The target is a bacterial DsrE family protein.

Target sequence: MTNKVLIALSCGTNNTNRSTRGFHLATVAHKEGKEVTMFLLDEAVYLAKEGLIEHVRAATGDVADDLLTYLQAHEVPILVCTPCAKARRIAEEDLIEGAKMAPATELIRLSCESAVISL

Starting minibinder: SSSDNPVIDFDQLDDDELADFYERVAEKIEGLSEEIAEQMREGMEENKDDEDDMFDGFLDVLFDYFDRENNFDEMIEIFSEVMSS

A model of the two together, with the target as the first chain:
Amino acid sequence: MTNKVLIALSCGTNNTNRSTRGFHLATVAHKEGKEVTMFLLDEAVYLAKEGLIEHVRAATGDVADDLLTYLQAHEVPILVCTPCAKARRIAEEDLIEGAKMAPATELIRLSCESAVISL
Amino acid sequence: SSSDNPVIDFDQLDDDELADFYERVAEKIEGLSEEIAEQMREGMEENKDDEDDMFDGFLDVLFDYFDRENNFDEMIEIFSEVMSS
């Protein structure tokens, strides 16, 4: 099995359990020495928008905030689907620290190199 | 070394299928640790009135088990086996 792990997350505030699980799995994999990348698609792109997680903390916010903080502190890449973000009027300037836009070709490349967990 | 890359796709599961998946994971864990498997089921039962809380209870025990045992690869094997069965 490769040492690379890709967490492809497509749920955001529409399924806070799955979105939290995606972040949680990323932290577990990283703690065990895996090369982890998160790729946010569809509704999950909102989780990378500056200021939005603060407004959702009532649902799963406390746990999700801690997990996100861990990923940021350890510089785990958080990639945001460019067309998904554009469709939701999220510009690169709106993204949280450590997140950046990425195209579908990057998702495909990572999927070919990684163990993939899609939520 | 392995060139196979597992794919664990939760996106195709609804909440009932996801609950079934987690229960089947607990069955696999029972072969490794009956105590942990029972704690996972207790976490789900204690939170059965709210599906979100039920899954959170299960996840807390599950991730504590794998985190404590340093067994991410084993977790992925179990998830893949249950998902494909």

All structures and binding outcomes here are computed predictions, not measurements.

## Candidate 1

Problem: What do D11N and F63I do to the starting binder?

Solution: Computed binding goes up sharply, making this the current lead. N11 keeps the hydrogen bonds to target S10 and S118 and adds others to R18 and the L119 backbone. In binder helix 3, I63 reaches target V28 as well as H24 and L25. Either edit could drive the gain.

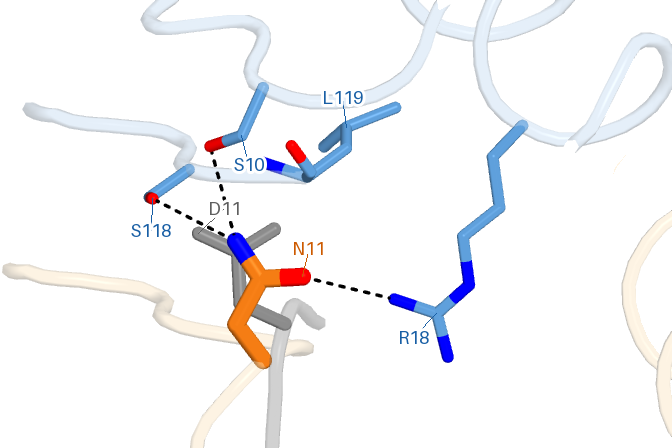
D11N (old side chain gray, new orange) with target S10, R18, S118 and L119 (blue). The close-ups each come from a single predicted structure, whose polar contacts are dashed; the text goes by what most predictions agree on, which may be fewer bonds.

## Candidate 2

Problem: How do V7F and D56R affect the current lead?

Solution: They are predicted to destabilize the complex. Strand position 7 touches target V116 either way. Binder D56 forms a salt bridge with target R21 and hydrogen bonds with A59 and T60. Arginine loses these and puts a positive charge beside R21, the likelier cause.

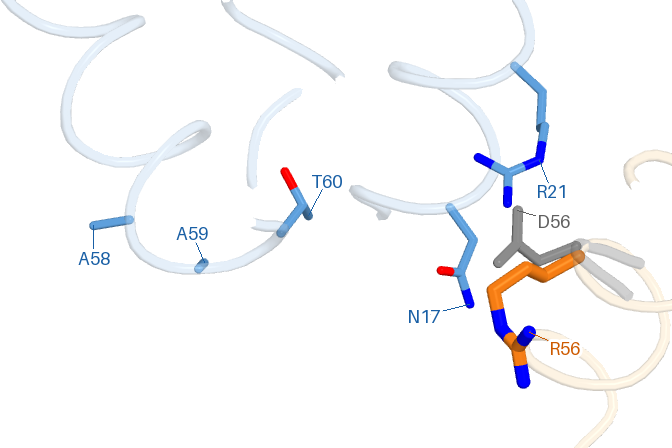
D56R with target N17, R21, A59 and T60.

## Candidate 3

Problem: What follows from N5T with F55Y?

Solution: The candidate comes out far behind in the prediction. Loop position 5 trades target T2 for E113. Binder F55 rests against target R18 and R21, whereas tyrosine finds no lasting contact, perhaps because its hydroxyl fits poorly.

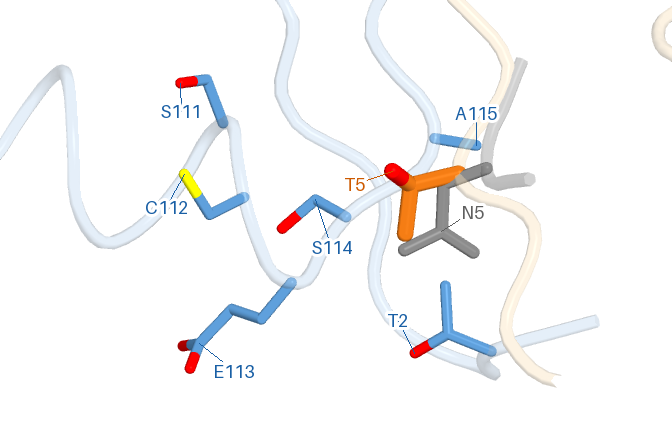
N5T with target T2, E113 and S114.

## Candidate 4

Problem: How do F66L and D67E fare in helix 3?

Solution: The pair underperforms in silico. L66 gains contact with target V28, while the longer E67 only grazes it. This exchange does not clearly explain the decline.

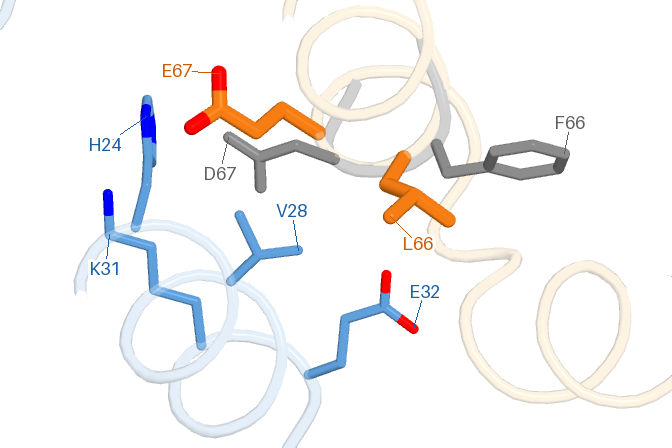
F66L and D67E with target H24, V28, K31 and E32.

## Candidate 5

Problem: What happens with D52N and F72P?

Solution: Computed binding drops steeply, and the binder cannot be placed reliably. In the current lead, D52 bonds to target N15 and N17, and F72 in helix 4 nestles among target V5, A29, E32 and K34. Proline lacks both the aromatic ring and a backbone NH, so it plausibly undoes that anchor.

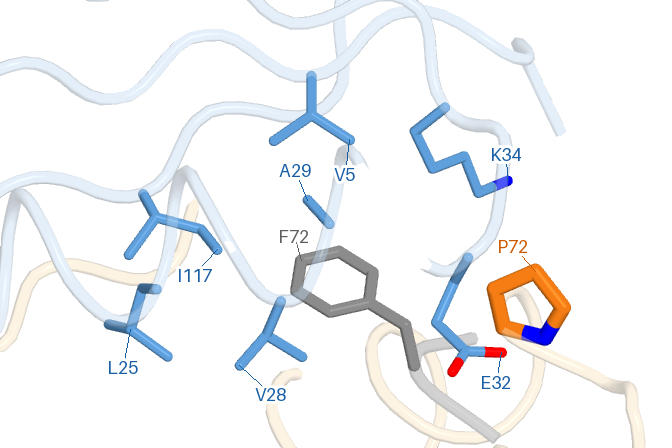
F72P with target V5, A29, E32 and K34.

## Candidate 6

Problem: Where do F66N and D67L leave the design?

Solution: It is a much poorer predicted binder. Local contacts offer little explanation: position 66 still skims target E32, and 67 still meets V28. Elsewhere, binder D52 and D53 lose hydrogen bonds to target N17, and binder F55 leaves target R18.

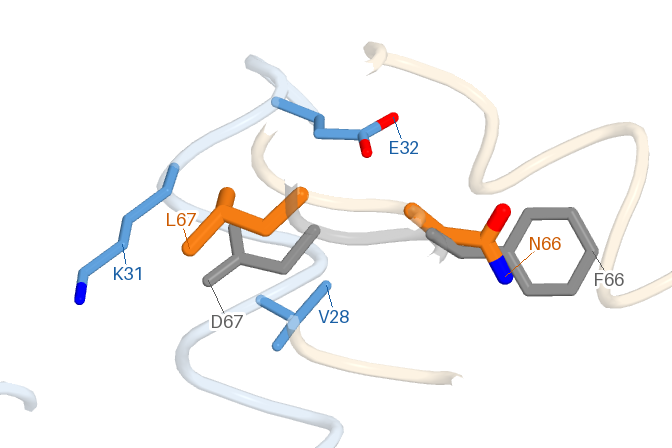
F66N and D67L with target V28, K31 and E32.

## Candidate 7

Problem: What is the effect of D53G plus L59Q?

Solution: They are predicted to destabilize the complex greatly. Glycine gives up the hydrogen bond to target N17, and glutamine loosens leucine's contact with target R21. Binder D56 also loses its salt bridge, suggesting a wider disturbance along helix 3.

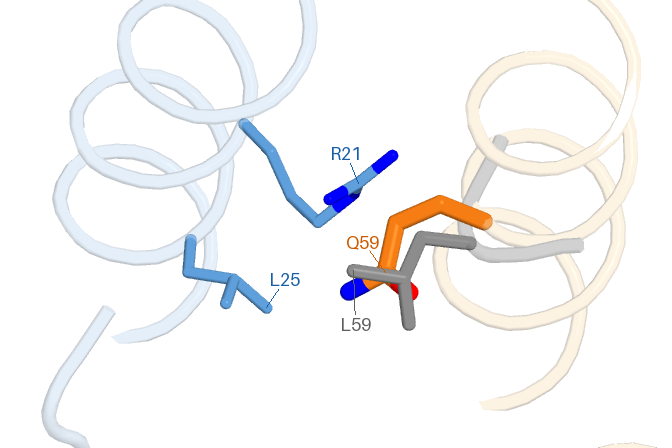
L59Q with target R21 and L25.

## Candidate 8

Problem: Does lengthening two acids, through D52E and D53E, matter?

Solution: Computed binding goes down. E52 still touches target N15 and E53 brushes N17, but the aspartates' hydrogen bonds are gone. Since charge is unchanged, reach and geometry probably matter here.

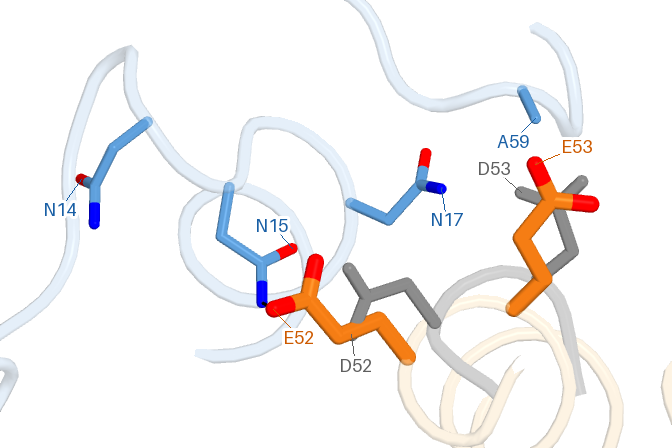
D52E and D53E with target N14, N15, N17 and A59.

## Candidate 9

Problem: How does F55Y fare alongside F72E?

Solution: The candidate underperforms badly in silico, with no dependable bound arrangement. Binder F55 lies against target R18 and R21, and binder F72 occupies a partly nonpolar site beside target E32. Glutamate there could face both burial and repulsion, though its effect is not isolated.

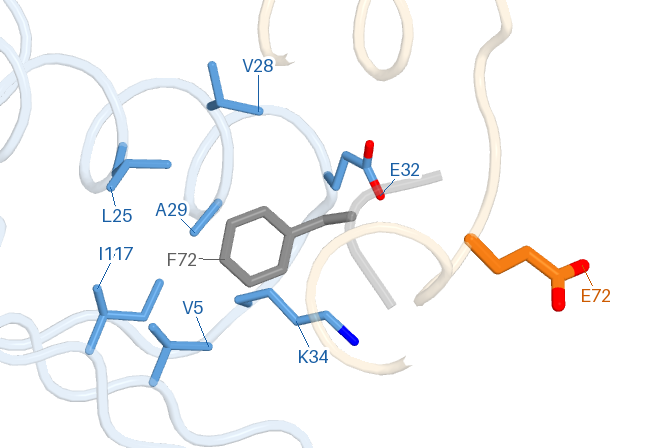
F72E, laid onto the earlier design's pose, with target V5, A29, E32 and K34.

## Candidate 10

Problem: What do D60S and L62V do?

Solution: They come out ahead in the prediction and enter the current lead. Serine gives up a salt bridge to target R21 but removes a negative charge near target D62, possibly easing repulsion. Binder D64 gains a hydrogen bond to target H24. Binder position 62 has no stable target contact before or after.

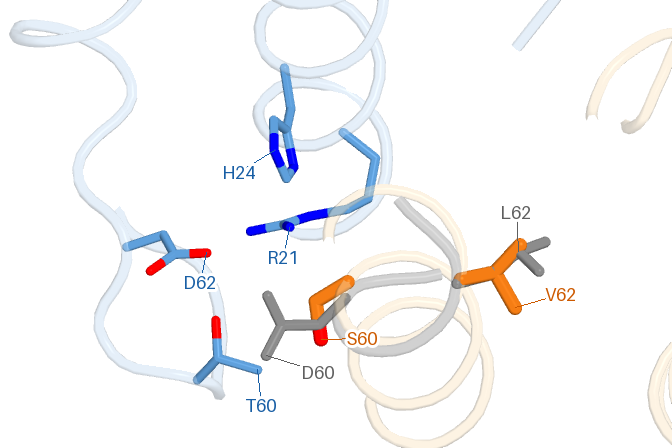
D60S and L62V with target R21, H24, T60 and D62.

## Candidate 11

Problem: How do D53E and N71L compare with the current lead?

Solution: They make a poorer predicted binder. E53 stays against target A59 but loses the hydrogen bond to N17, the likelier cost. Loop position 71 bonds to target E32 through its backbone, which leucine preserves.

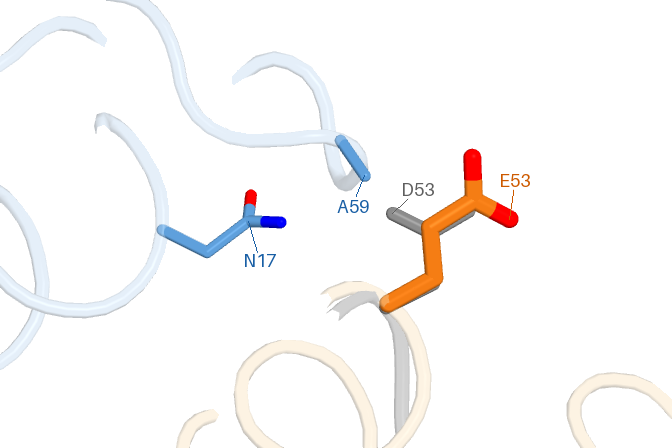
D53E with target N17 and A59.

## Candidate 12

Problem: What comes of P6I with D67S?

Solution: Computed binding is about level, and the current lead stays. I6 keeps the backbone pairing with target V116 while shifting its packing from A115 to M1. S67 still meets target V28 but loses a salt bridge to K31. These changes may be minor or may cancel.

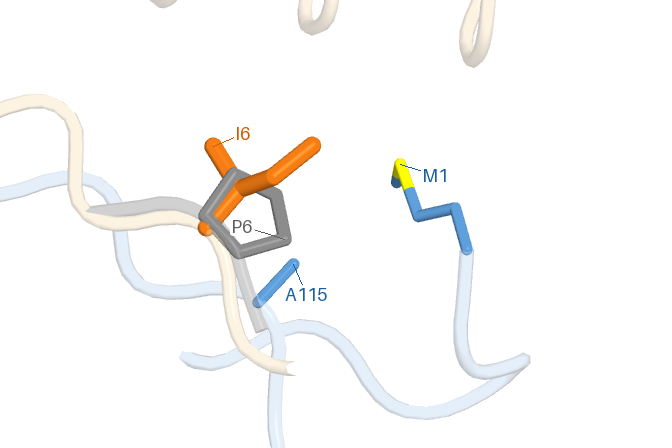
P6I with target M1 and A115.

## Candidate 13

Problem: How does the complex respond to I63S and N71K?

Solution: The edits are predicted to destabilize it severely. K71 retains the backbone bond to target E32. Small, polar S63 scarcely reaches target H24, L25 and V28, so lost hydrophobic packing is the probable cause.

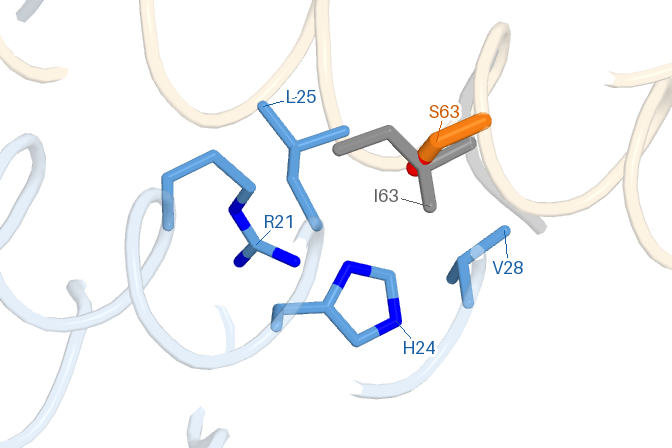
I63S with target R21, H24, L25 and V28.

## Candidate 14

Problem: What results from N5M and D52N?

Solution: The pair outperforms in silico and joins the current lead. M5 loses a hydrogen bond to target C112 but spreads across T2, C112, E113 and S114. N52 adds a hydrogen bond to target N15, and binder D4 pairs with the backbone of target T2. Both edits may contribute.

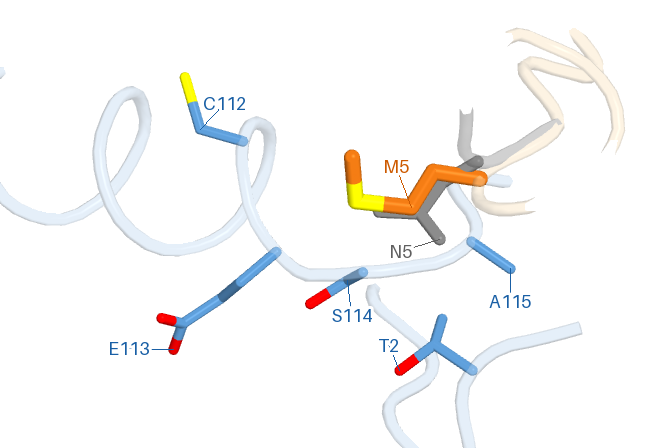
N5M with target T2, C112, E113 and S114.

## Candidate 15

Problem: What happens when F55W accompanies I63V?

Solution: Computed binding falls sharply. W55 keeps target R18 but loses R21 and L119, while V63 no longer reaches target V28. One side chain may be too bulky and the other too short.

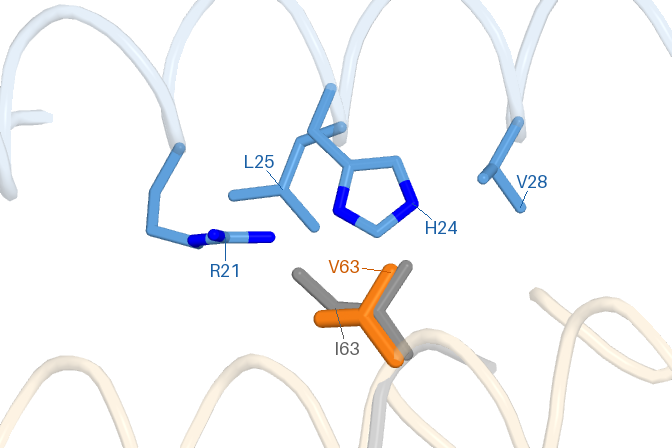
I63V with target R21, H24, L25 and V28.

## Candidate 16

Problem: How do S3I and I8Y fare?

Solution: They come out far behind in the prediction. Position 3 loses only a faint touch on target M1, and Y8 keeps the contacts with target V116, I117 and S118. Hydrogen bonds from binder D4 to target T2 and from binder N11 to target S118 disappear, but may not explain so large a drop.

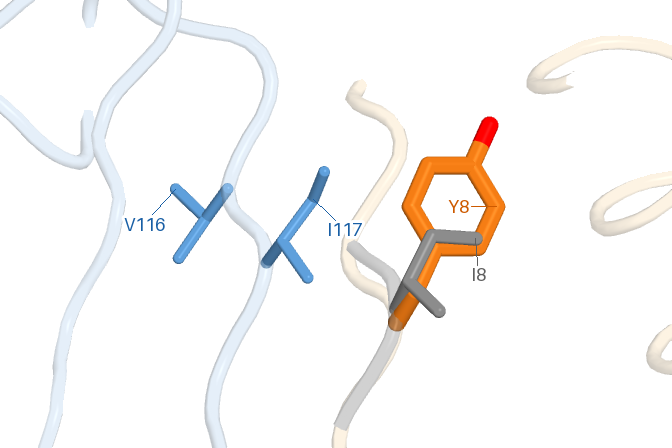
I8Y with target V116 and I117.

## Candidate 17

Problem: What do the aromatic edits D56Y and I63W bring?

Solution: The result is a far poorer predicted binder. W63 keeps its packing and adds a hydrogen bond to target H24. Y56 forfeits the salt bridge to target R21 and the bonds to A59 and T60, which probably outweighs that addition.

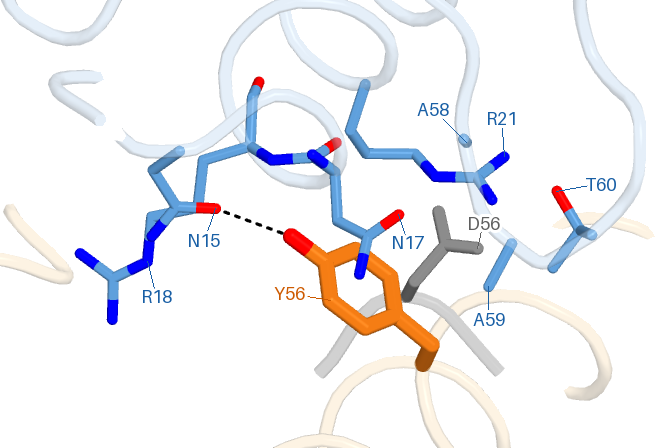
D56Y with target N17, R21, A59 and T60.

## What the target favors

Candidate 14 is the best design overall, carrying N5M, D11N, D52N, D60S, L62V and F63I. It comes out far ahead of the start in the prediction, with a confidently modelled interface.

Final sequence: SSSDMPVIDFNQLDDDELADFYERVAEKIEGLSEEIAEQMREGMEENKDDENDMFDGFLSVVIDYFDRENNFDEMIEIFSEVMSS

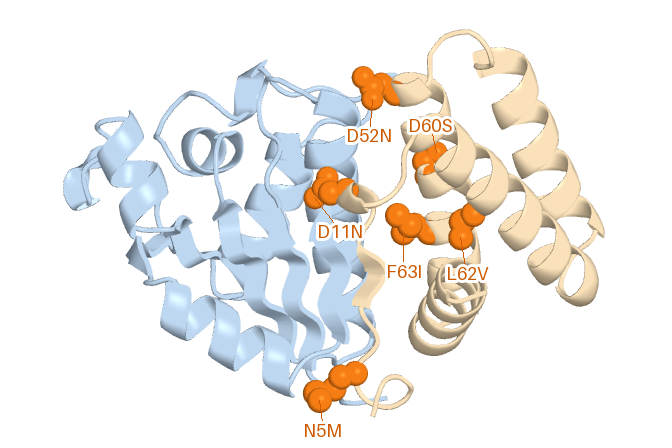
The final complex, with the target pale blue, the binder pale orange and side chains that differ from the start as orange spheres.

The predictions favor a binder whose residues 6, 8 and 10 pair backbones with target V116 and S118, flanked by flexible, nonpolar M5 and the amide of N11. Along helix 3, they favor short polar N52 and D53 by target N15 and N17, and acidic D56 by target R21 and T60. Binder F55 and L59 supply packing against target R21, position 60 is small and neutral, and I63 covers target H24, L25 and V28. In helix 4, aromatic F72 fills the site by target V5 and A29.

Edits come in pairs, so individual preferences remain inferences. The predictions argue against glutamate at binder 52 or 53, larger rings at 55, losing the acid at 56, shrinking 63, and proline or glutamate at 72. Candidates that replace binder I8, L59 or F66 also underperform in silico.